# Fitting a nanobody to a helical site on a Bacillus DUF5082 protein

How do you cover a greasy helical surface that has charges set into it? This site on a DUF5082 domain-containing protein from Bacillus mixes leucine, isoleucine, valine and methionine with aspartate and lysine. Nonpolar side chains favor burial, while charged ones need water or a polar partner, and a binder has to accommodate both.

Target sequence: MIGSILGETLALDIMKVDLSMKKEFLAELKACRAELKADKTEFSDSKKMITEPELTSHTWQGSLAESFERIRKNMKASFHDIEGKQISDVLEKIDERIKALNGEIHSLGQEIRSLERKIEREKKEARNKE

Starting nanobody (VHH): QVQLVESGGGLVQAGGSLRLSCAASGRTDSIILIGWFRQAPGKEREIVGAINWSYGQGYYADSVRGRVTISRDYAQNTVYLQMNSLKPEDTAVYYCAAWLSSRLSEAGKAEKYAYWGQGTQVTVSS

Co-folded model of the target and the binder:
Amino acid sequence: MIGSILGETLALDIMKVDLSMKKEFLAELKACRAELKADKTEFSDSKKMITEPELTSHTWQGSLAESFERIRKNMKASFHDIEGKQISDVLEKIDERIKALNGEIHSLGQEIRSLERKIEREKKEARNKE
Amino acid sequence: QVQLVESGGGLVQAGGSLRLSCAASGRTDSIILIGWFRQAPGKEREIVGAINWSYGQGYYADSVRGRVTISRDYAQNTVYLQMNSLKPEDTAVYYCAAWLSSRLSEAGKAEKYAYWGQGTQVTVSS
């Protein structure tokens, strides 16, 4: 009985530290998500600057105009890929991790409370066996 | 599968210090905790402490708190048990064991650990 309570008390210490570390990691993930969302907005705004204004036939002619439009087309594709795929894929993974971590924190909190009650019952039983 | 090998046991005078090692091999990425246990003659195995494998955070039983430190060498997959101010009642066979379950509430129960080393003898003379 006393040896069992010692092991359970150690397990409780482990669980409480794990809960604290999970909460810290959750806060870090949320901060990271906020930064990535701001970066995504900045890329979107930069894409507008590149795509507005358009070259007109009145201002440019010949091979120079053709080269300029090719460069703009390539820049549009690069910005679209960065904004639409890479950042969004990372944000999705962060959101999934945040959801899972919230569930883990809730479940671990319930387990801690349950173990605390069990230890208290066992201490009472040990005192009563005199 | 996980394999554990303890080393560093021996004879030491009371008040002395000793460092035990637990070398882990196999699927070490599956380890959640390494626990240290001891068994004195005629007694049940008792937890000394544990370390979280990923974070390196150590946890200690009250009977040894302040005299024991558990640490990890990430490069060699080795866990250390540093014992100071040794007493004759610390005489025991010391074991390391691996905990692979995400369910931590039973991590103080020796019988629930999945993998065990062979043990190393520590003898503290008066």

Numbering runs sequentially along each chain, with no antibody scheme. Every structure and effect described here comes from computational prediction, and none is measured.

Initially, the nanobody's CDR2 lies against target D13, I14, V17 and M21, CDR1 touches I14, and CDR3 meets M15 and D18. The framework covers target L6 and L10, and its R65 forms a salt bridge with D13. Each mutant is built on the baseline, the best design so far.

## Q57->P

Grafting Q57->P onto the baseline loosens its predicted grip. In CDR2, the glutamine rests against target V17, whereas proline meets M21. Other contacts disappear too: binder Y59 with target D13, L104 with D18, and S105 with M15. Proline restricts the backbone, so a reshaped loop may be shifting the whole interface. Q57 stays.

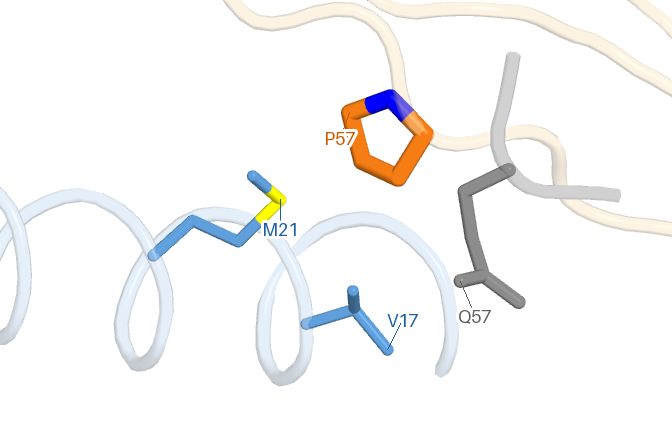
Q57->P near target V17 and M21, with the old side chain gray, the new one orange and target residues blue. Only one of the repeated predictions is pictured each time, with dashes for its possible hydrogen bonds; a bond that most other predictions lack is treated as absent in the text.

## Y55->W, Y59->H and G108->L

The mutant with Y55->W, Y59->H and G108->L looks like a far worse binder in the prediction. In the baseline, Y55 touches target M21, Y59 spans D13, I14 and V17, and G108 in CDR3 grazes G7 and A11. The mutant has no reliable placement. A more polar ring at 59 or extra bulk at 55 or 108 could be responsible, and all are discarded.

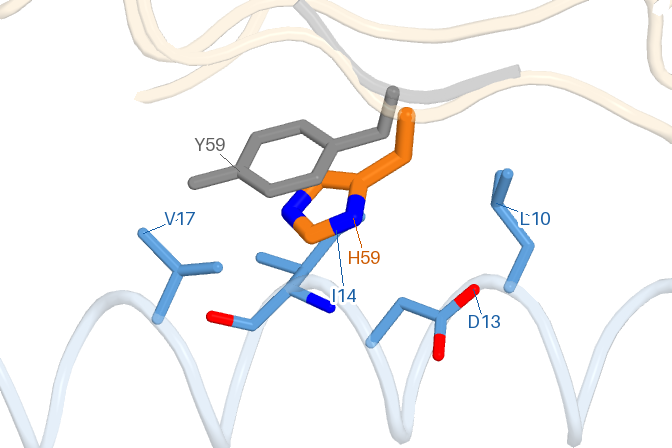
Y59->H beside target L10, D13, I14 and V17, with the mutant laid onto the baseline pose.

## Y59->F

For Y59->F, the predicted call is enhanced binding. Phenylalanine keeps the tyrosine's contacts with target D13, I14 and V17, while binder Y55 now rests against D18 and hydrogen bonds to it. The mutation removes only a hydroxyl, which plausibly spares the cost of burying a polar group on a mostly nonpolar patch and lets the loop settle. F59 enters the baseline.

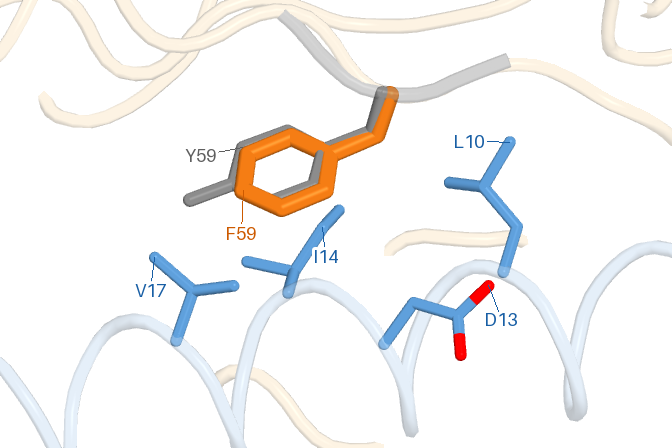
Y59->F with target L10, D13, I14 and V17.

## Y55->F, S105->K and G108->L

Together, Y55->F, S105->K and G108->L seem to hurt predicted binding badly. Phenylalanine cannot make Y55's hydrogen bond to target D18, lysine puts a charge where S105 meets M15, and leucine adds bulk by G7 and A11. With no dependable model of the complex, these remain competing explanations. The baseline stands.

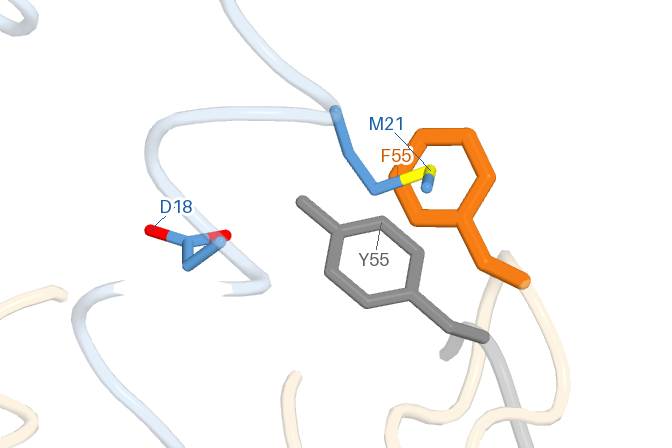
Y55->F next to target D18 and M21.

## S105->D

Adding S105->D leaves the predicted grip about the same. Aspartate lies against target M15 just as serine does, and gains no polar partner. This CDR3 position may be exposed enough to keep a charge in water. S105 is retained.

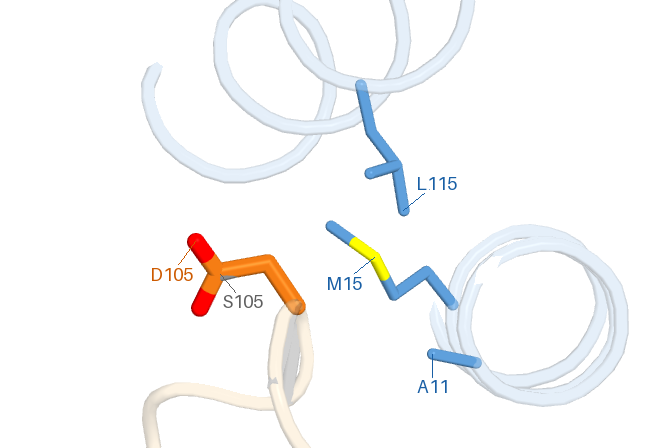
S105->D with target A11, M15 and L115.

## L33->Y, Y55->R and W99->F

The mutant carrying L33->Y, Y55->R and W99->F is predicted to bind better than the baseline. In CDR1, tyrosine takes over leucine's contact with target I14. R55 still lies on M21, as arginine's long hydrocarbon stem allows, but the hydrogen bond and packing with D18 are gone. Neither residue at 99 touches the target consistently.

Elsewhere, binder E46 reaches target L6, F59 extends to L10, and L104 trades M15 for I14. Better coverage of the nonpolar face may explain the gain, though no single mutation can take credit. The D18 hydrogen bond is evidently dispensable in this combination. All three mutations join the baseline.

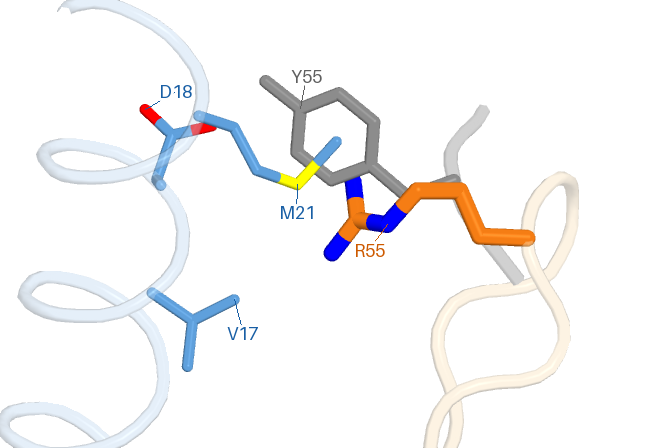
Y55->R alongside target V17, D18 and M21.

## F59->W, L104->F and G108->I

With F59->W, L104->F and G108->I, the predicted verdict is sharply reduced binding. In the baseline, F59 covers target L10, D13, I14 and V17, L104 meets I14 and D18, and G108 skims G7 and A11. Every replacement is larger, so crowding is plausible, but the mutant's position is too uncertain to locate a clash. None is kept.

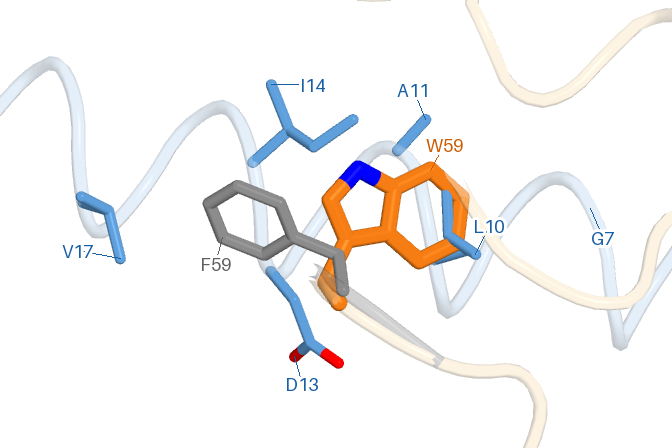
F59->W among target G7, L10, A11, D13, I14 and V17, with the mutant superimposed on the baseline pose.

## R55->L, F59->M and G108->I

The combination of R55->L, F59->M and G108->I seems very damaging to modelled binding, and yields no trustworthy complex. Leucine shortens the side chain by target M21, methionine replaces the flat ring over I14 and V17 with a flexible chain, and isoleucine adds branching by G7 and A11. All are hydrophobic, so matching the site's greasiness appears insufficient. The baseline is unchanged.

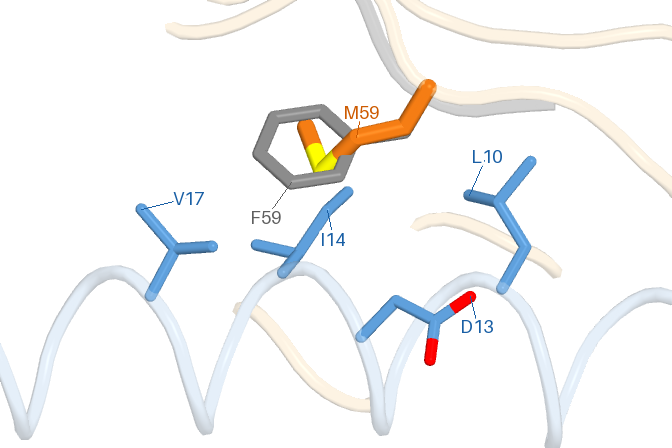
F59->M near target L10, D13, I14 and V17, with the mutant placed on the baseline pose.

## Y33->R

Putting Y33->R on the baseline greatly loosens its predicted grip. Tyrosine sits against target I14, while the arginine mutant finds no convincing way to dock. Here one mutation is responsible. Leucine and tyrosine both offer I14 an uncharged surface, so the likely problem is a charge pushed against a hydrocarbon side chain. Y33 stays.

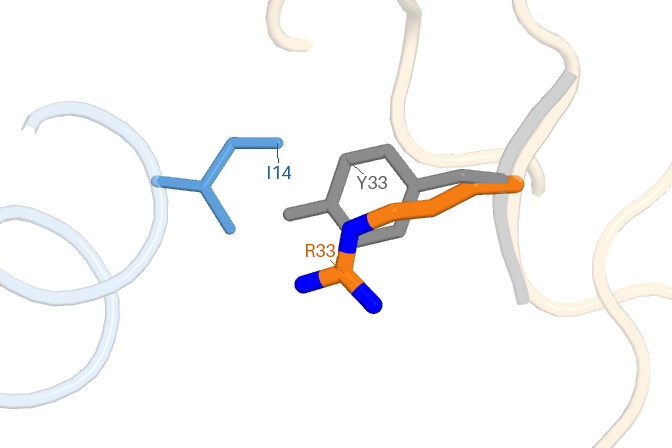
Y33->R beside target I14, with the mutant overlaid on the baseline pose.

## Y33->A, F59->Y and G108->Y

The Y33->A, F59->Y and G108->Y mutant looks like a much poorer binder computationally, and its placement is unresolved. Alanine removes the ring from target I14, tyrosine at 59 restores the hydroxyl whose removal helped earlier, and tyrosine at 108 puts a ring by G7 and A11. Any of these could contribute, and all are dropped.

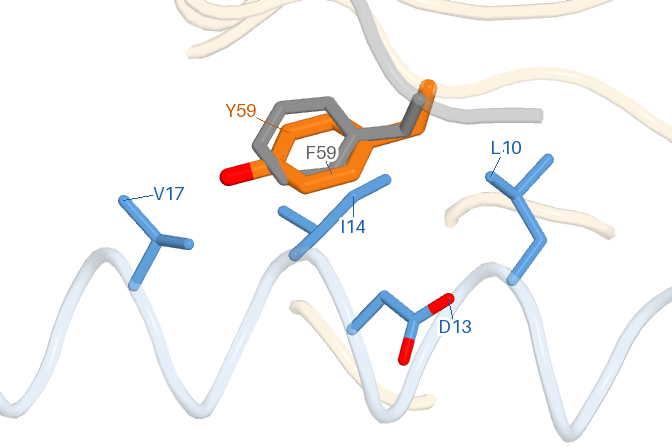
F59->Y with target L10, D13, I14 and V17.

## Y33->F, L104->Y and G108->A

For Y33->F, L104->Y and G108->A, the prediction is a steep fall in binding. Yet F33 still meets target I14, Y104 keeps I14 and D18, and A108 brushes L10 as well as G7 and A11. Binder Q57 regains V17, and binder K109 is no longer close to the like-charged target K118. These contacts don't explain the loss. The baseline holds.

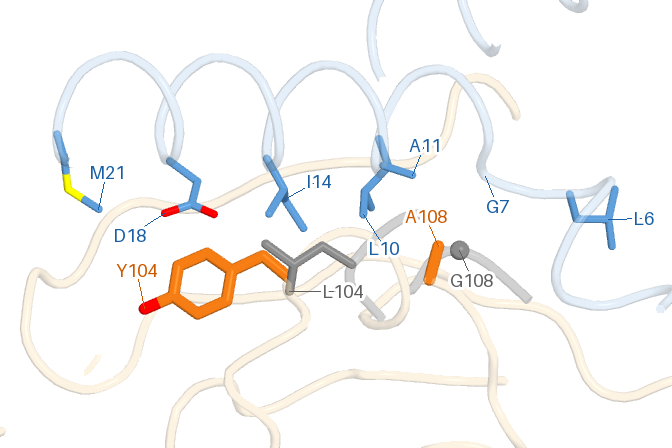
L104->Y and G108->A with target L6, G7, L10, A11, I14, D18 and M21.

## Y33->F

On its own, Y33->F seems not to matter for predicted binding. Either ring rests on target I14, so the hydroxyl apparently contributes little. This points to L104->Y, G108->A or an interaction among the mutations as the source of the previous loss. Y33 remains in the baseline.

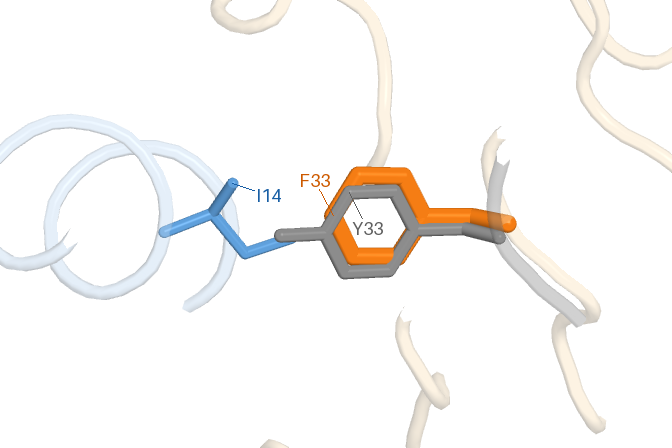
Y33->F against target I14.

## R55->V, F59->L and A107->L

Introducing R55->V, F59->L and A107->L weakens the predicted grip drastically, leaving no credible bound arrangement. Valine has less reach toward target M21, and leucine lacks F59's broad face. A107 in CDR3 only grazes target A11 and I14, where leucine may not fit. G108 is intact here, so keeping that glycine is no guarantee. None of these is adopted.

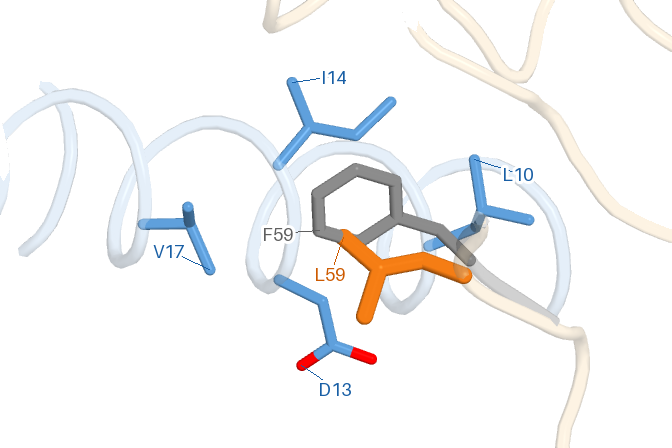
F59->L by target L10, D13, I14 and V17, with the mutant laid over the baseline pose.

## S105->Y

The S105->Y mutant looks about equal to the baseline as a predicted binder. Tyrosine touches target M15, as serine and aspartate do. That such different side chains perform alike suggests a position with room to spare and little to gain. S105 stays.

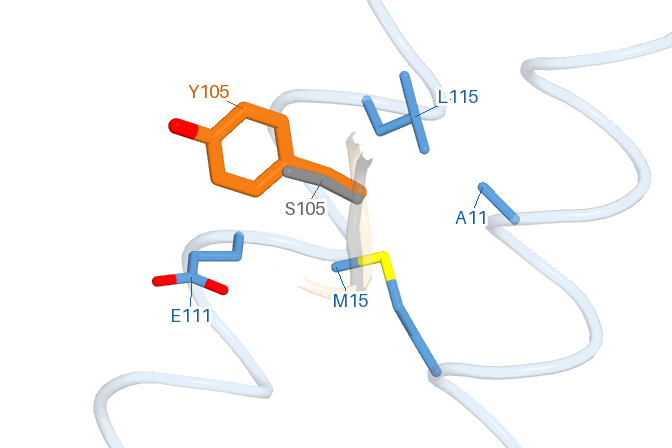
S105->Y near target A11, M15, E111 and L115.

## L104->G, S105->G and G108->A

For L104->G, S105->G and G108->A, the computed call is much weaker binding. The new glycines barely reach the target, giving up L104's packing on I14 and D18 and S105's on M15. A108 now sits against target A11, but binder E46 loses L6. Binder K109 again moves clear of target K118, without rescuing the mutant. Lost packing and a floppier CDR3 are reasonable suspects, although the alanine may also contribute. The baseline is kept.

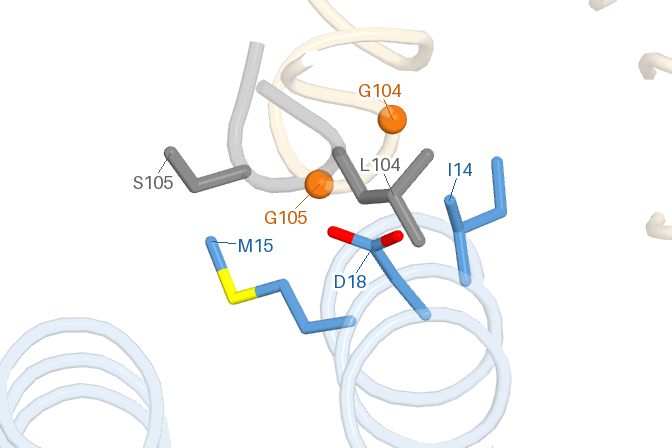
L104->G and S105->G with target I14, M15 and D18, the old binder laid onto the new pose.

## What this target wants from a binder

The best design combines L33->Y, Y55->R, Y59->F and W99->F. It is predicted to bind far better than the starting nanobody, with a confidently modelled interface.

Final sequence: QVQLVESGGGLVQAGGSLRLSCAASGRTDSIIYIGWFRQAPGKEREIVGAINWSRGQGFYADSVRGRVTISRDYAQNTVYLQMNSLKPEDTAVYYCAAFLSSRLSEAGKAEKYAYWGQGTQVTVSS

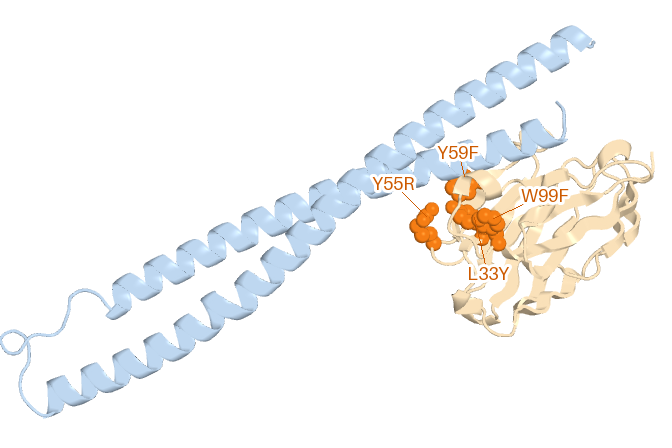
The whole final complex, with the target pale blue, the binder pale orange and side chains that differ from the start as orange spheres.

The predictions favor close, nonpolar coverage of the target helix from L6 to M21. Binder position 59 is central, spanning L10, D13, I14 and V17, and prefers phenylalanine to tyrosine. Position 33 accepts either of those rings against I14, but not arginine. L104 covers I14 from CDR3, while R55 reaches M21, though neither is varied alone. The framework supplies the rest: I47 on target L10, E46 and S63 on L6, and R65 paired with D13. Position 105, by M15, tolerates serine, aspartate or tyrosine.

The predictions argue against proline at 57 and suggest caution about stripping side chains from CDR3 or adding bulk near target G7 and A11. Every mutant that replaces binder G108 or A107 is predicted to bind far worse. Each also carries other mutations, so keeping these positions small is a sensible precaution, with the cause still unproven.